# Fitting a helical minibinder to OsmC

This site on the osmotically inducible protein OsmC, from an Elusimicrobiota bacterium, poses a problem of mixed chemistry. Greasy and aromatic side chains lie among lysines, arginines and asparagines, so a binder has to cover nonpolar surface while leaving the neighbouring polar groups with partners or access to water.

Target sequence, possibly one domain of the protein: MSEIKLTFPSNQKVNVSFKGFEIKTDQPLSAGGDGTAPSPFDYFLASLASCAGFYAINFFRSRKLNTDGFDMKVDFDWDEKNHRLGFVNFIMTLPPDFPDKYIPALKNAVDLCTVKRTILNPPEFKTLINKN

Starting binder, 94 residues with three helices: GPDEWYNTVARRQAAQNYREGEPNTPHNRRIIERLLDLYVRMAKLIDEVMYYEHKLENSFSRRDRRRYRRILRRLRRQQRRVEERMIELEDRLD

Predicted starting complex, target first:
């Protein structure tokens, strides 16, 4: 069983200790935080982007494709009707010598991203309470 | 369940990308069907590797840790073979 430990240093900061790493989270000034670190939701988007990026670059490397000119970014926005995250787009700029016939395979490789697949097939959540 | 998601939702999404981007020839359709089978297999292998990495990280027994390492080596070997086969088939597309 894996465990993530939390500390609550001040205001809206929540620090995370996991696998020997320290991760700082905060909230923006507009939400009453100090703006000192990304919010938890920022980290959620960052994890999705970095996971997709990992699969994209590994596709190039495993096929010994030229990475010169390869770029990747992620666009997202809220759904104006439902006021929830509405879309996330993985946007890749390919090197000029990238073979067009490999484009669908590259898209599929990015979709092997475990963070995305976990969102699409989510785990069970429970909240458990202990009293001291 | 989870196996159904791999074989229906994930497979259909991957098929759409091929449908949009590859010439619709009998040659390509045959190759794409094989690629979709490998895609589903790769997704399952990725999840199995993550599972056994988790088991290894949380194992206190020396015997169990050796067992999990052996399983991981086999799974990673399977991932490499699946990827190599996918690369071979991708190269054959029109």
């Amino acid at each position: 069983m894996s465990e993530i430990k939390l500390t609550f240093p001040s205001n809206q900061k929540v620090n995370v200790s996991f696998k020997g790493f320290e991760i700082k989270t905060d909230q923006p000034l507009s939400a009453g935080g100090d703006g000192t670190a990304p919010s938890p939701f920022d980290y959620f988007l960052a994890s999705l982007a970095s996971c997709a990026g990992f699969y994209a670059i590994n596709f190039f490397r495993s096929r010994k494709l030229n990475t010169d000119g390869f770029d990747m970014k992620v666009d997202f926005d809220w759904d104006e009707k439902n006021h929830r995250l509405g879309f996330v787009n993985f946007i890749m700029t390919l090197p000029p010598d990238f073979p067009d016939k490999y484009i669908p395979a590259l898209k599929n490789a990015v979709d092997l991203c475990t963070v995305k697949r976990t969102i699409l097939n989510p785990p069970e959540f429970k909240t458990l309470i202990n009293k001291n | 369940g989870p196996d159904e998601w791999y074989n229906t939702v994930a497979r259909r999404q991957a098929a759409q990308n091929y449908r949009e981007g590859e010439p619709n020839t009998p040659h390509n359709r045959r190759i794409i069907e094989r690629l979709l089978d490998l895609y589903v297999r790769m997704a399952k292998l990725i999840d199995e590797v993550m599972y056994y990495e988790h088991k290894l990280e949380n194992s206190f027994s020396r015997r169990d840790r050796r067992r999990y390492r052996r399983i991981l080596r086999r799974l990673r070997r399977q991932q490499r073979r699946v990827e190599e086969r996918m690369i071979e088939l991708e190269d054959r597309l029109d």

Every structure and outcome here comes from computer prediction, with no laboratory measurement behind it. All substitutions are in the binder, and each variant is compared with the template, meaning the best design up to that point.

At the start, binder helix 1 runs past target P104, N108 and R117. Helix 2 covers target L112 and reaches S2 and K19, while helix 3 faces target R63 and Y102.

## The end of helix 2 and the binder's tail

Q: What happens when N58F, at the end of helix 2, is combined with D91V and L93V near the C terminus?

A: The variant is expected to reduce affinity, so the template stays. F58 trades a hydrogen bond to target S2 for packing against target S2, F18 and K19, and binder H54 loses its packing there. V91 and V93 keep their backbone bonds to target K101, but valine cannot make the aspartate's bond to target Y102. The added nonpolar contact may not repay the lost polar ones.

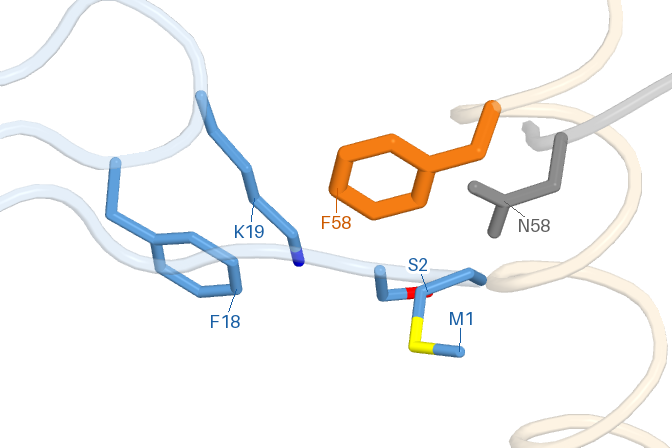
N58F near target M1, S2, F18 and K19, with the old side chain gray, the new one orange and the target's residues blue. Throughout, dashed lines are the polar contacts of just the one model drawn; the description keeps to bonds found in a majority of the models.

Q: How does the binder respond to A14D, Y39W, E57Q and L93P together?

A: The set is predicted to be severely damaging and is dropped. The model no longer places the binder reliably, so new contacts cannot be read. In the template, A14 bonds through the backbone to target N108, Y39 rests against target N108 and L112, E57 pairs with target K19, and L93 has a backbone bond to target K101. Crowding, lost charge pairing or a constrained tail could each contribute.

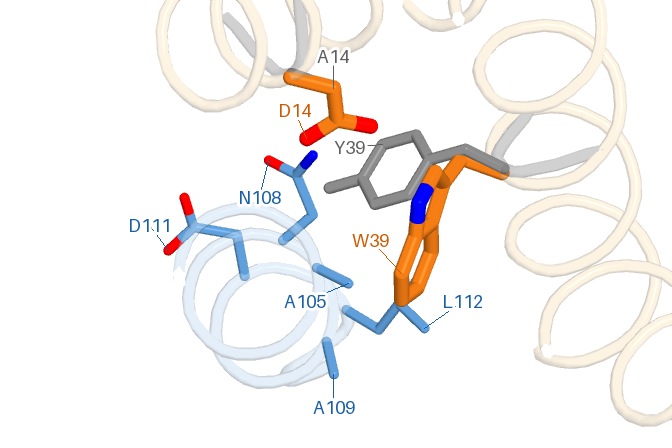
Y39W and A14D laid onto the earlier design's pose, near target A105, N108, A109, D111 and L112.

Q: What does L93Y, in the tail, do alone?

A: It is expected to reduce affinity and is set aside. Y93 lies against target K101, but the backbone hydrogen bond is gone. Elsewhere, binder E20 gains a salt bridge to target K107, binder Y39 bonds to the backbone of target D111, and binder E22 leaves target P104. The larger ring may shift the binder's seating unfavourably.

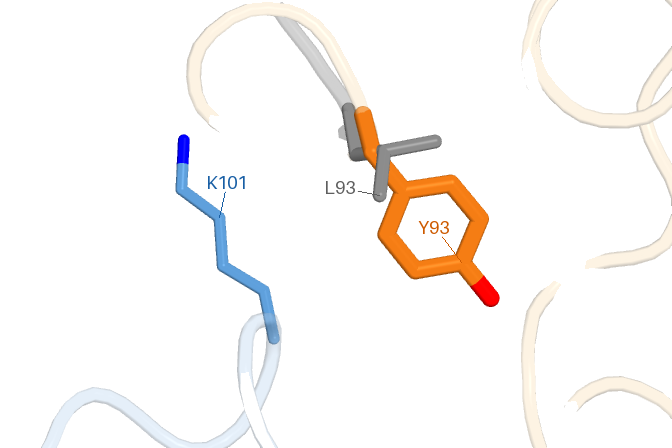
L93Y beside target K101.

## Helix 3 and the surface around target R63

Q: What follows from Y6D in helix 1 with E90W and R92D in helix 3?

A: Affinity is expected to fall sharply, and the template is unchanged. W90 contacts target F59, R63 and Y102, but cannot form the glutamate's salt bridge to R63. Position 6 moves from grazing target R117 to grazing target N121, and position 92 loses its faint contact with target K101. Binder W5 and M42 also let go of target R117 and L112, respectively. The lost charge pair is one plausible cause among several.

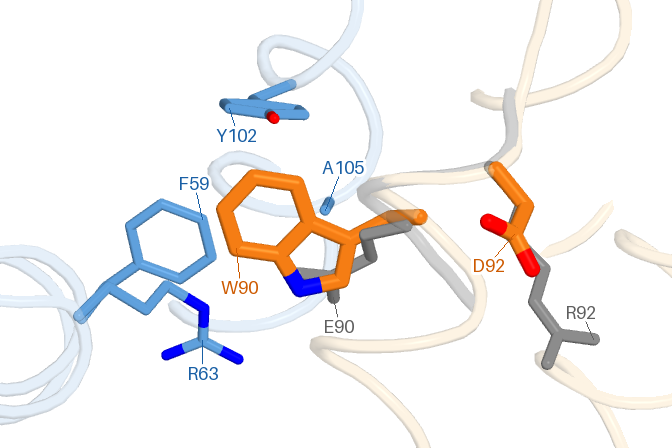
E90W and R92D with target F59, R63, Y102 and A105.

Q: How does D91F fare by itself?

A: It is predicted to be tolerated, with no clear gain, and is not adopted. The side-chain hydrogen bond to target Y102 disappears while the backbone bond to target K101 remains. The Y102 bond thus seems dispensable, which makes its loss a less likely explanation for the variant containing D91V.

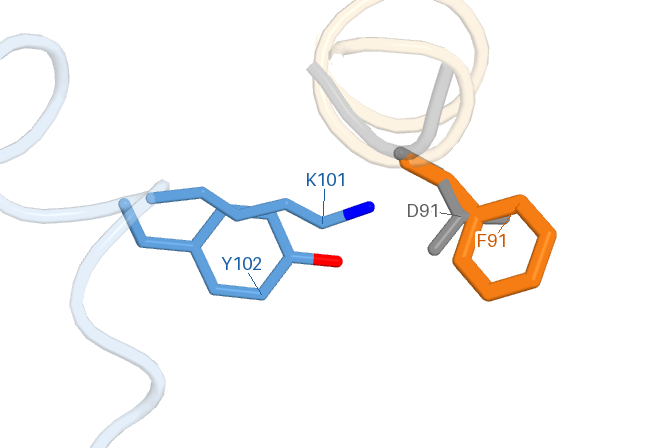
D91F near target K101 and Y102.

Q: What about E22H in the first loop, together with E83R and I87R in helix 3?

A: A large reduction in affinity is expected, so none is kept. H22 still meets target P104, and R87 still lies against target R63. However, R83 loses the salt bridge to R63 and the hydrogen bond to target S62, which it now only brushes. Packing against target Y102 passes from binder E90 to D91. Placing arginines beside a target arginine probably replaces attraction with repulsion.

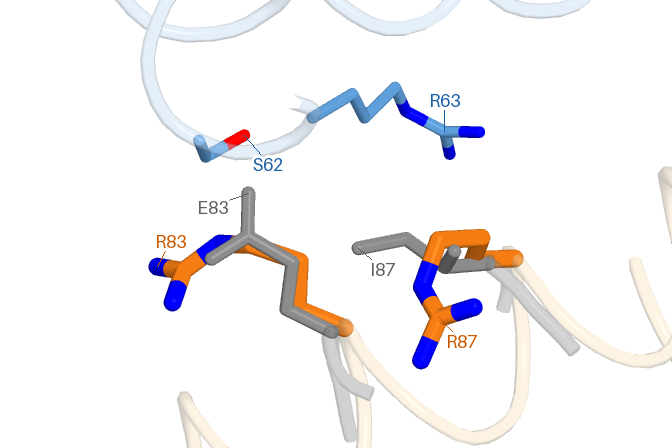
I87R and E83R near target S62 and R63.

Q: What comes of combining P2N, M50Y, N58S and E90T?

A: The combination is predicted to be damaging and is discarded. N2 skims target N121, and Y50 adds a hydrogen bond to the existing contact with target T114. The shorter S58 loses the bond to target S2 and just reaches target M1. T90 keeps contact with target Y102 but gives up target A105 and the R63 salt bridge. These losses may outweigh whatever the tyrosine offers.

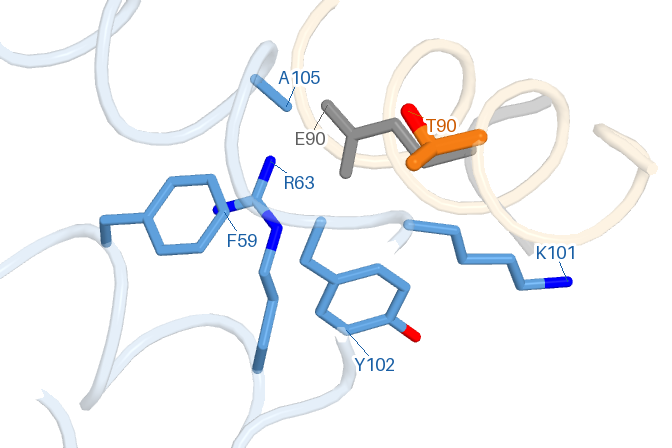
E90T with target F59, R63, K101, Y102 and A105.

## Helix 1 and the outer edges of the site

Q: What is the effect of Y6H, early in helix 1?

A: This substitution is expected to enhance affinity, and the variant becomes the template. The tyrosine makes only glancing contact with target R117, whereas histidine forms a hydrogen bond to it. A neutral imidazole has a nitrogen that can accept a bond from arginine, and the smaller ring may fit this spot more closely.

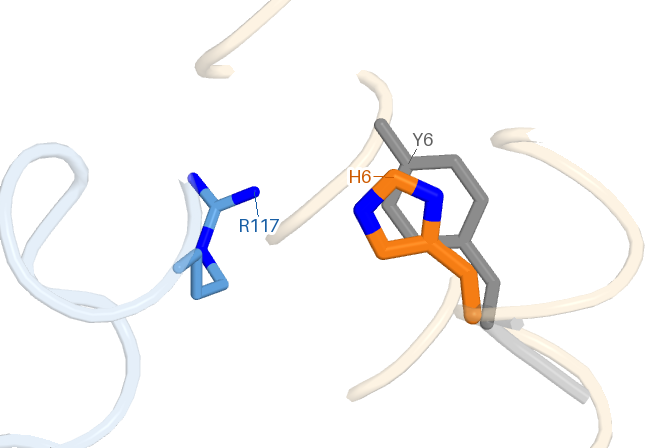
Y6H beside target R117.

Q: How do G1T, N58W, E83W and E90I perform as a group?

A: They are predicted to be strongly damaging, leaving the Y6H template in place. T1 grazes target N121. W58 lies against target M1 and S2 without the asparagine's hydrogen bond. W83 contacts target F59 in place of S62 and R63, and I90 retains only the packing against target Y102 and A105. Target R63 is left without its acidic partners, a loss that nonpolar contact apparently cannot offset.

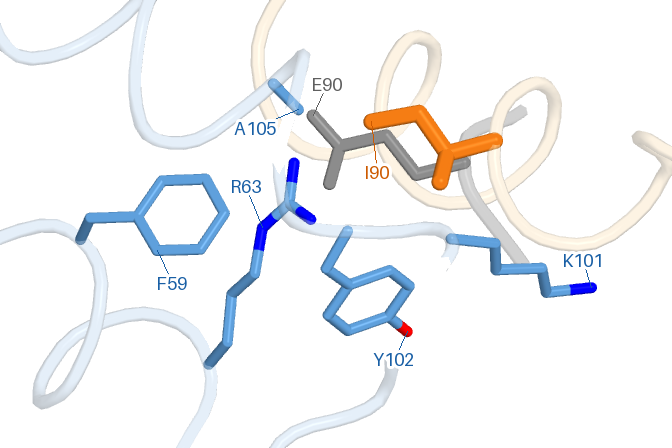
E90I with target F59, R63, K101, Y102 and A105.

Q: What results from A10M and R12E in helix 1, plus A43I in helix 2?

A: The trio is predicted to be advantageous and enters the template. M10 reaches target D111 and R117, where alanine has no lasting contact. Position 12 stays clear of the target, and I43, like the alanine, only brushes target L112 and R117. Helix 1 also resettles: D3 bonds to target N121, H6 rests against N121 and A14 against target N108, while W5 leaves target R117, L120 and N121. The long, flexible methionine is a plausible contributor, though it is not tested alone.

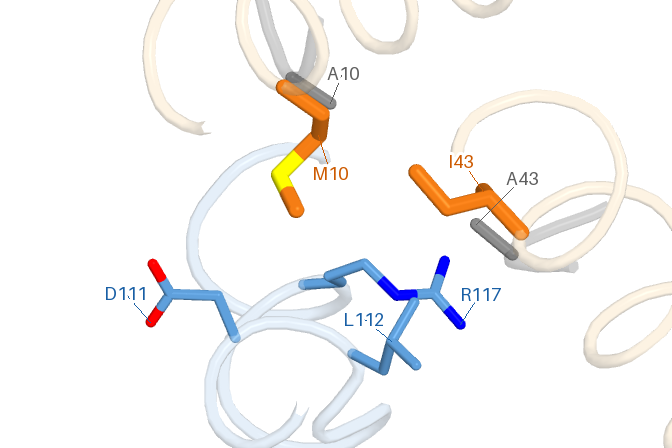
A10M and A43I near target D111, L112 and R117.

Q: And if G1S, N7E, K44R and H54D are made together?

A: Affinity is expected to improve, and the template takes on all four. Positions 1, 7 and 44 have no persistent contact with the target before or after. D54, in helix 2, keeps the hydrogen bond to target S2 without the histidine's packing, and binder N58 loses contact with target M1. A carboxylate suits a serine hydroxyl, but the contacts do not explain the gain.

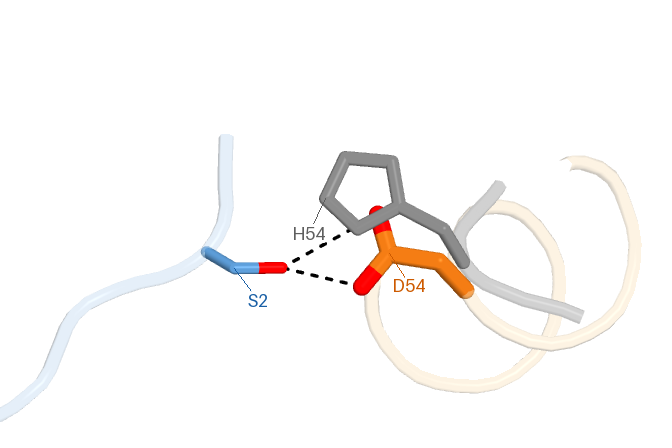
H54D beside target S2.

## The binder's termini and helix 3

Q: What does D94E do at the C terminus?

A: The predicted effect is neutral, so D94 remains. The aspartate only just reaches target K101, and the glutamate makes no regular contact. The charge is conserved, and this position seems to contribute little directly.

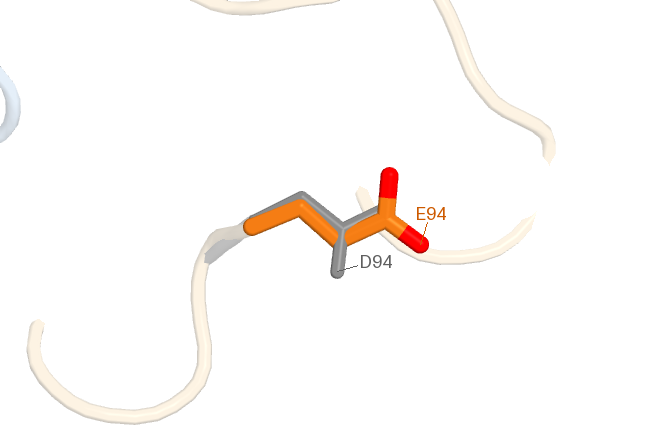
D94E in close-up, with no target residue near enough to be drawn.

Q: How does D3N, at the start of helix 1, compare?

A: It is predicted to be tolerated without a clear benefit, and the template keeps D3. The hydrogen bond to target N121 survives, and binder H6 picks up a bond to target R117. An amide can partner asparagine much as a carboxylate does, so the charge appears unnecessary here.

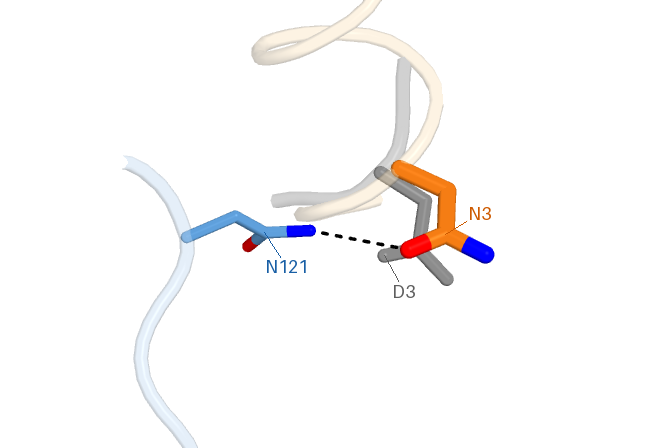
D3N beside target N121.

Q: What happens with D3E, E83A and E90Q?

A: This variant is expected to reduce affinity and is not retained. The longer E3 loses the hydrogen bond to target N121, and A83 no longer reaches target S62 or R63. Q90 still contacts target A105 and hydrogen-bonds to R63, but loses the salt bridge and the packing against target Y102. Binder E22 also leaves target K101. A neutral amide may be only a partial replacement for the acids around R63.

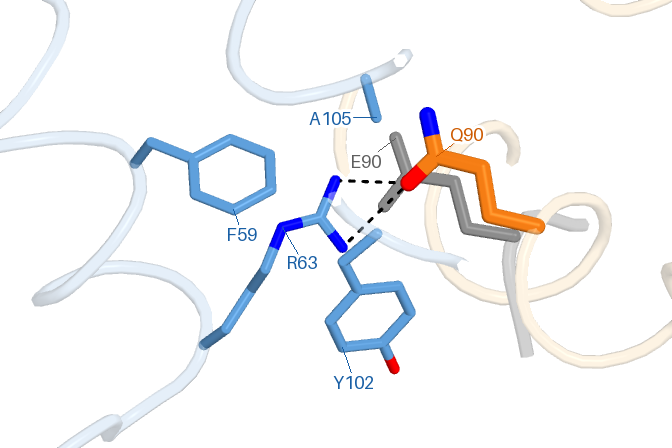
E90Q with target F59, R63, Y102 and A105.

## The middle of helix 1 and its neighbours

Q: What is the result of A14V, I43V and E90K, one in each helix?

A: The prediction is one of severe damage, and the template stands. No dependable bound arrangement emerges. In the template, A14 sits against target N108, I43 is marginally in contact with target L112 and R117, and E90 pairs with target R63. A branched valine might crowd N108, and lysine might repel R63, but the effects cannot be separated.

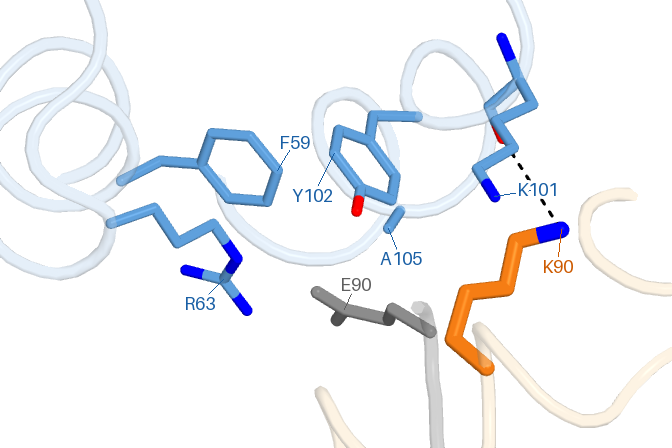
E90K with target F59, R63, K101, Y102 and A105.

Q: What does A14L do alone?

A: It is expected to reduce affinity greatly and is rejected. L14 keeps both the backbone bond and the packing with target N108. Yet binder H6 loses its packing against target R117, M10 against target D111, and E22 against target K101. Meanwhile, binder I43 settles against target L112 and R117, and Y39 bonds to the backbone of target A105. The extra bulk probably wedges helix 1 out of position.

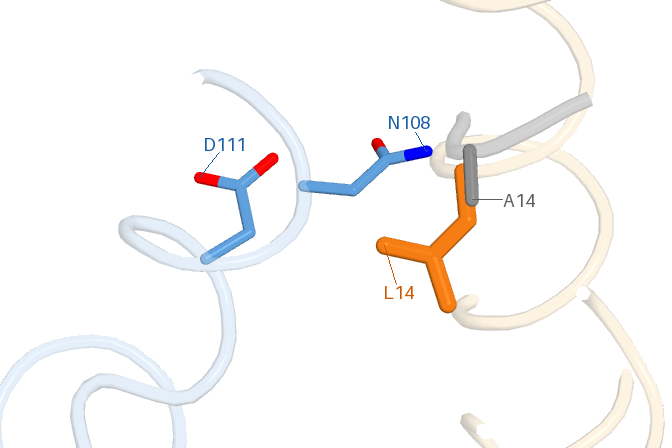
A14L near target N108 and D111.

Q: How does A14L fare in the company of E7N, E22I and I43A?

A: This set is predicted to be damaging, though less so than A14L alone, and the template is kept. L14 retains the contacts with target N108, I22 meets target K101 and P104 as the glutamate does, and N7 stays off the target. A43 rests against target R117. Binder W5 returns to target R117, L120 and N121, while D3 loses its bond to N121 and H6 its packing against R117 and N121. The smaller residue at 43 may help make room for leucine, although nothing isolates that effect.

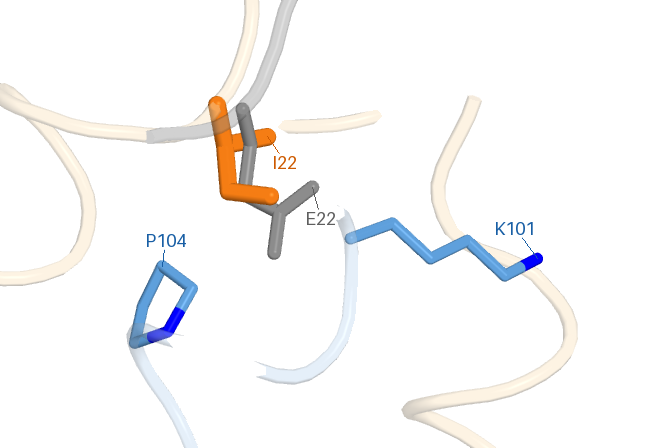
E22I near target K101 and P104.

## The whole interface

The best design carries G1S, Y6H, N7E, A10M, R12E, A43I, K44R and H54D. It is predicted to bind far better than the starting design, with a confidently modelled interface.

Final sequence: SPDEWHETVMREQAAQNYREGEPNTPHNRRIIERLLDLYVRMIRLIDEVMYYEDKLENSFSRRDRRRYRRILRRLRRQQRRVEERMIELEDRLD

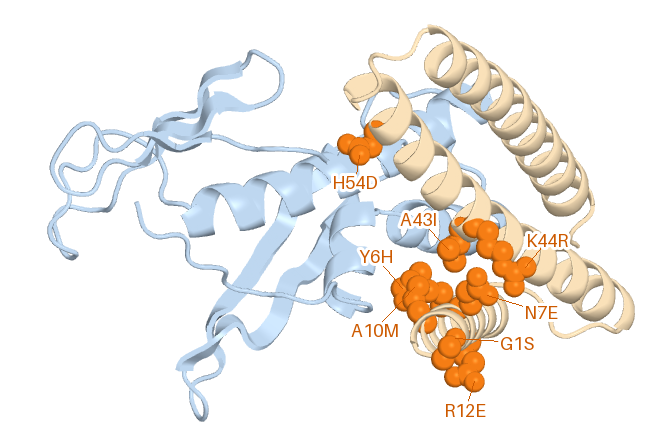
The final complex, with the target pale blue, the binder pale orange and side chains that differ from the start as orange spheres.

On helix 1, the predictions favor a small alanine at 14 against target N108, histidine at 6 beside target R117, and a short polar residue at 3 for target N121. Methionine at 10, reaching target D111 and R117, belongs to a favourable combination.

On helix 2, the modelled interface rests on binder Y39, M42 and I46 covering target L112, with D47 and E57 pairing with target R117 and K19, respectively. These contacts are mostly untested individually. Binder D54 and N58 supply hydrogen bonds to target S2.

On helix 3, the predictions favor acids at 83 and 90 for target R63. Every variant replacing either fares worse, although each also carries other substitutions. Positions 91 and 94 allow some change, while leucine is preferred at 93, where the backbone bonds to target K101.

The predictions argue against bulk at position 14, positive charge facing target R63, and large nonpolar side chains in place of that arginine's acidic partners.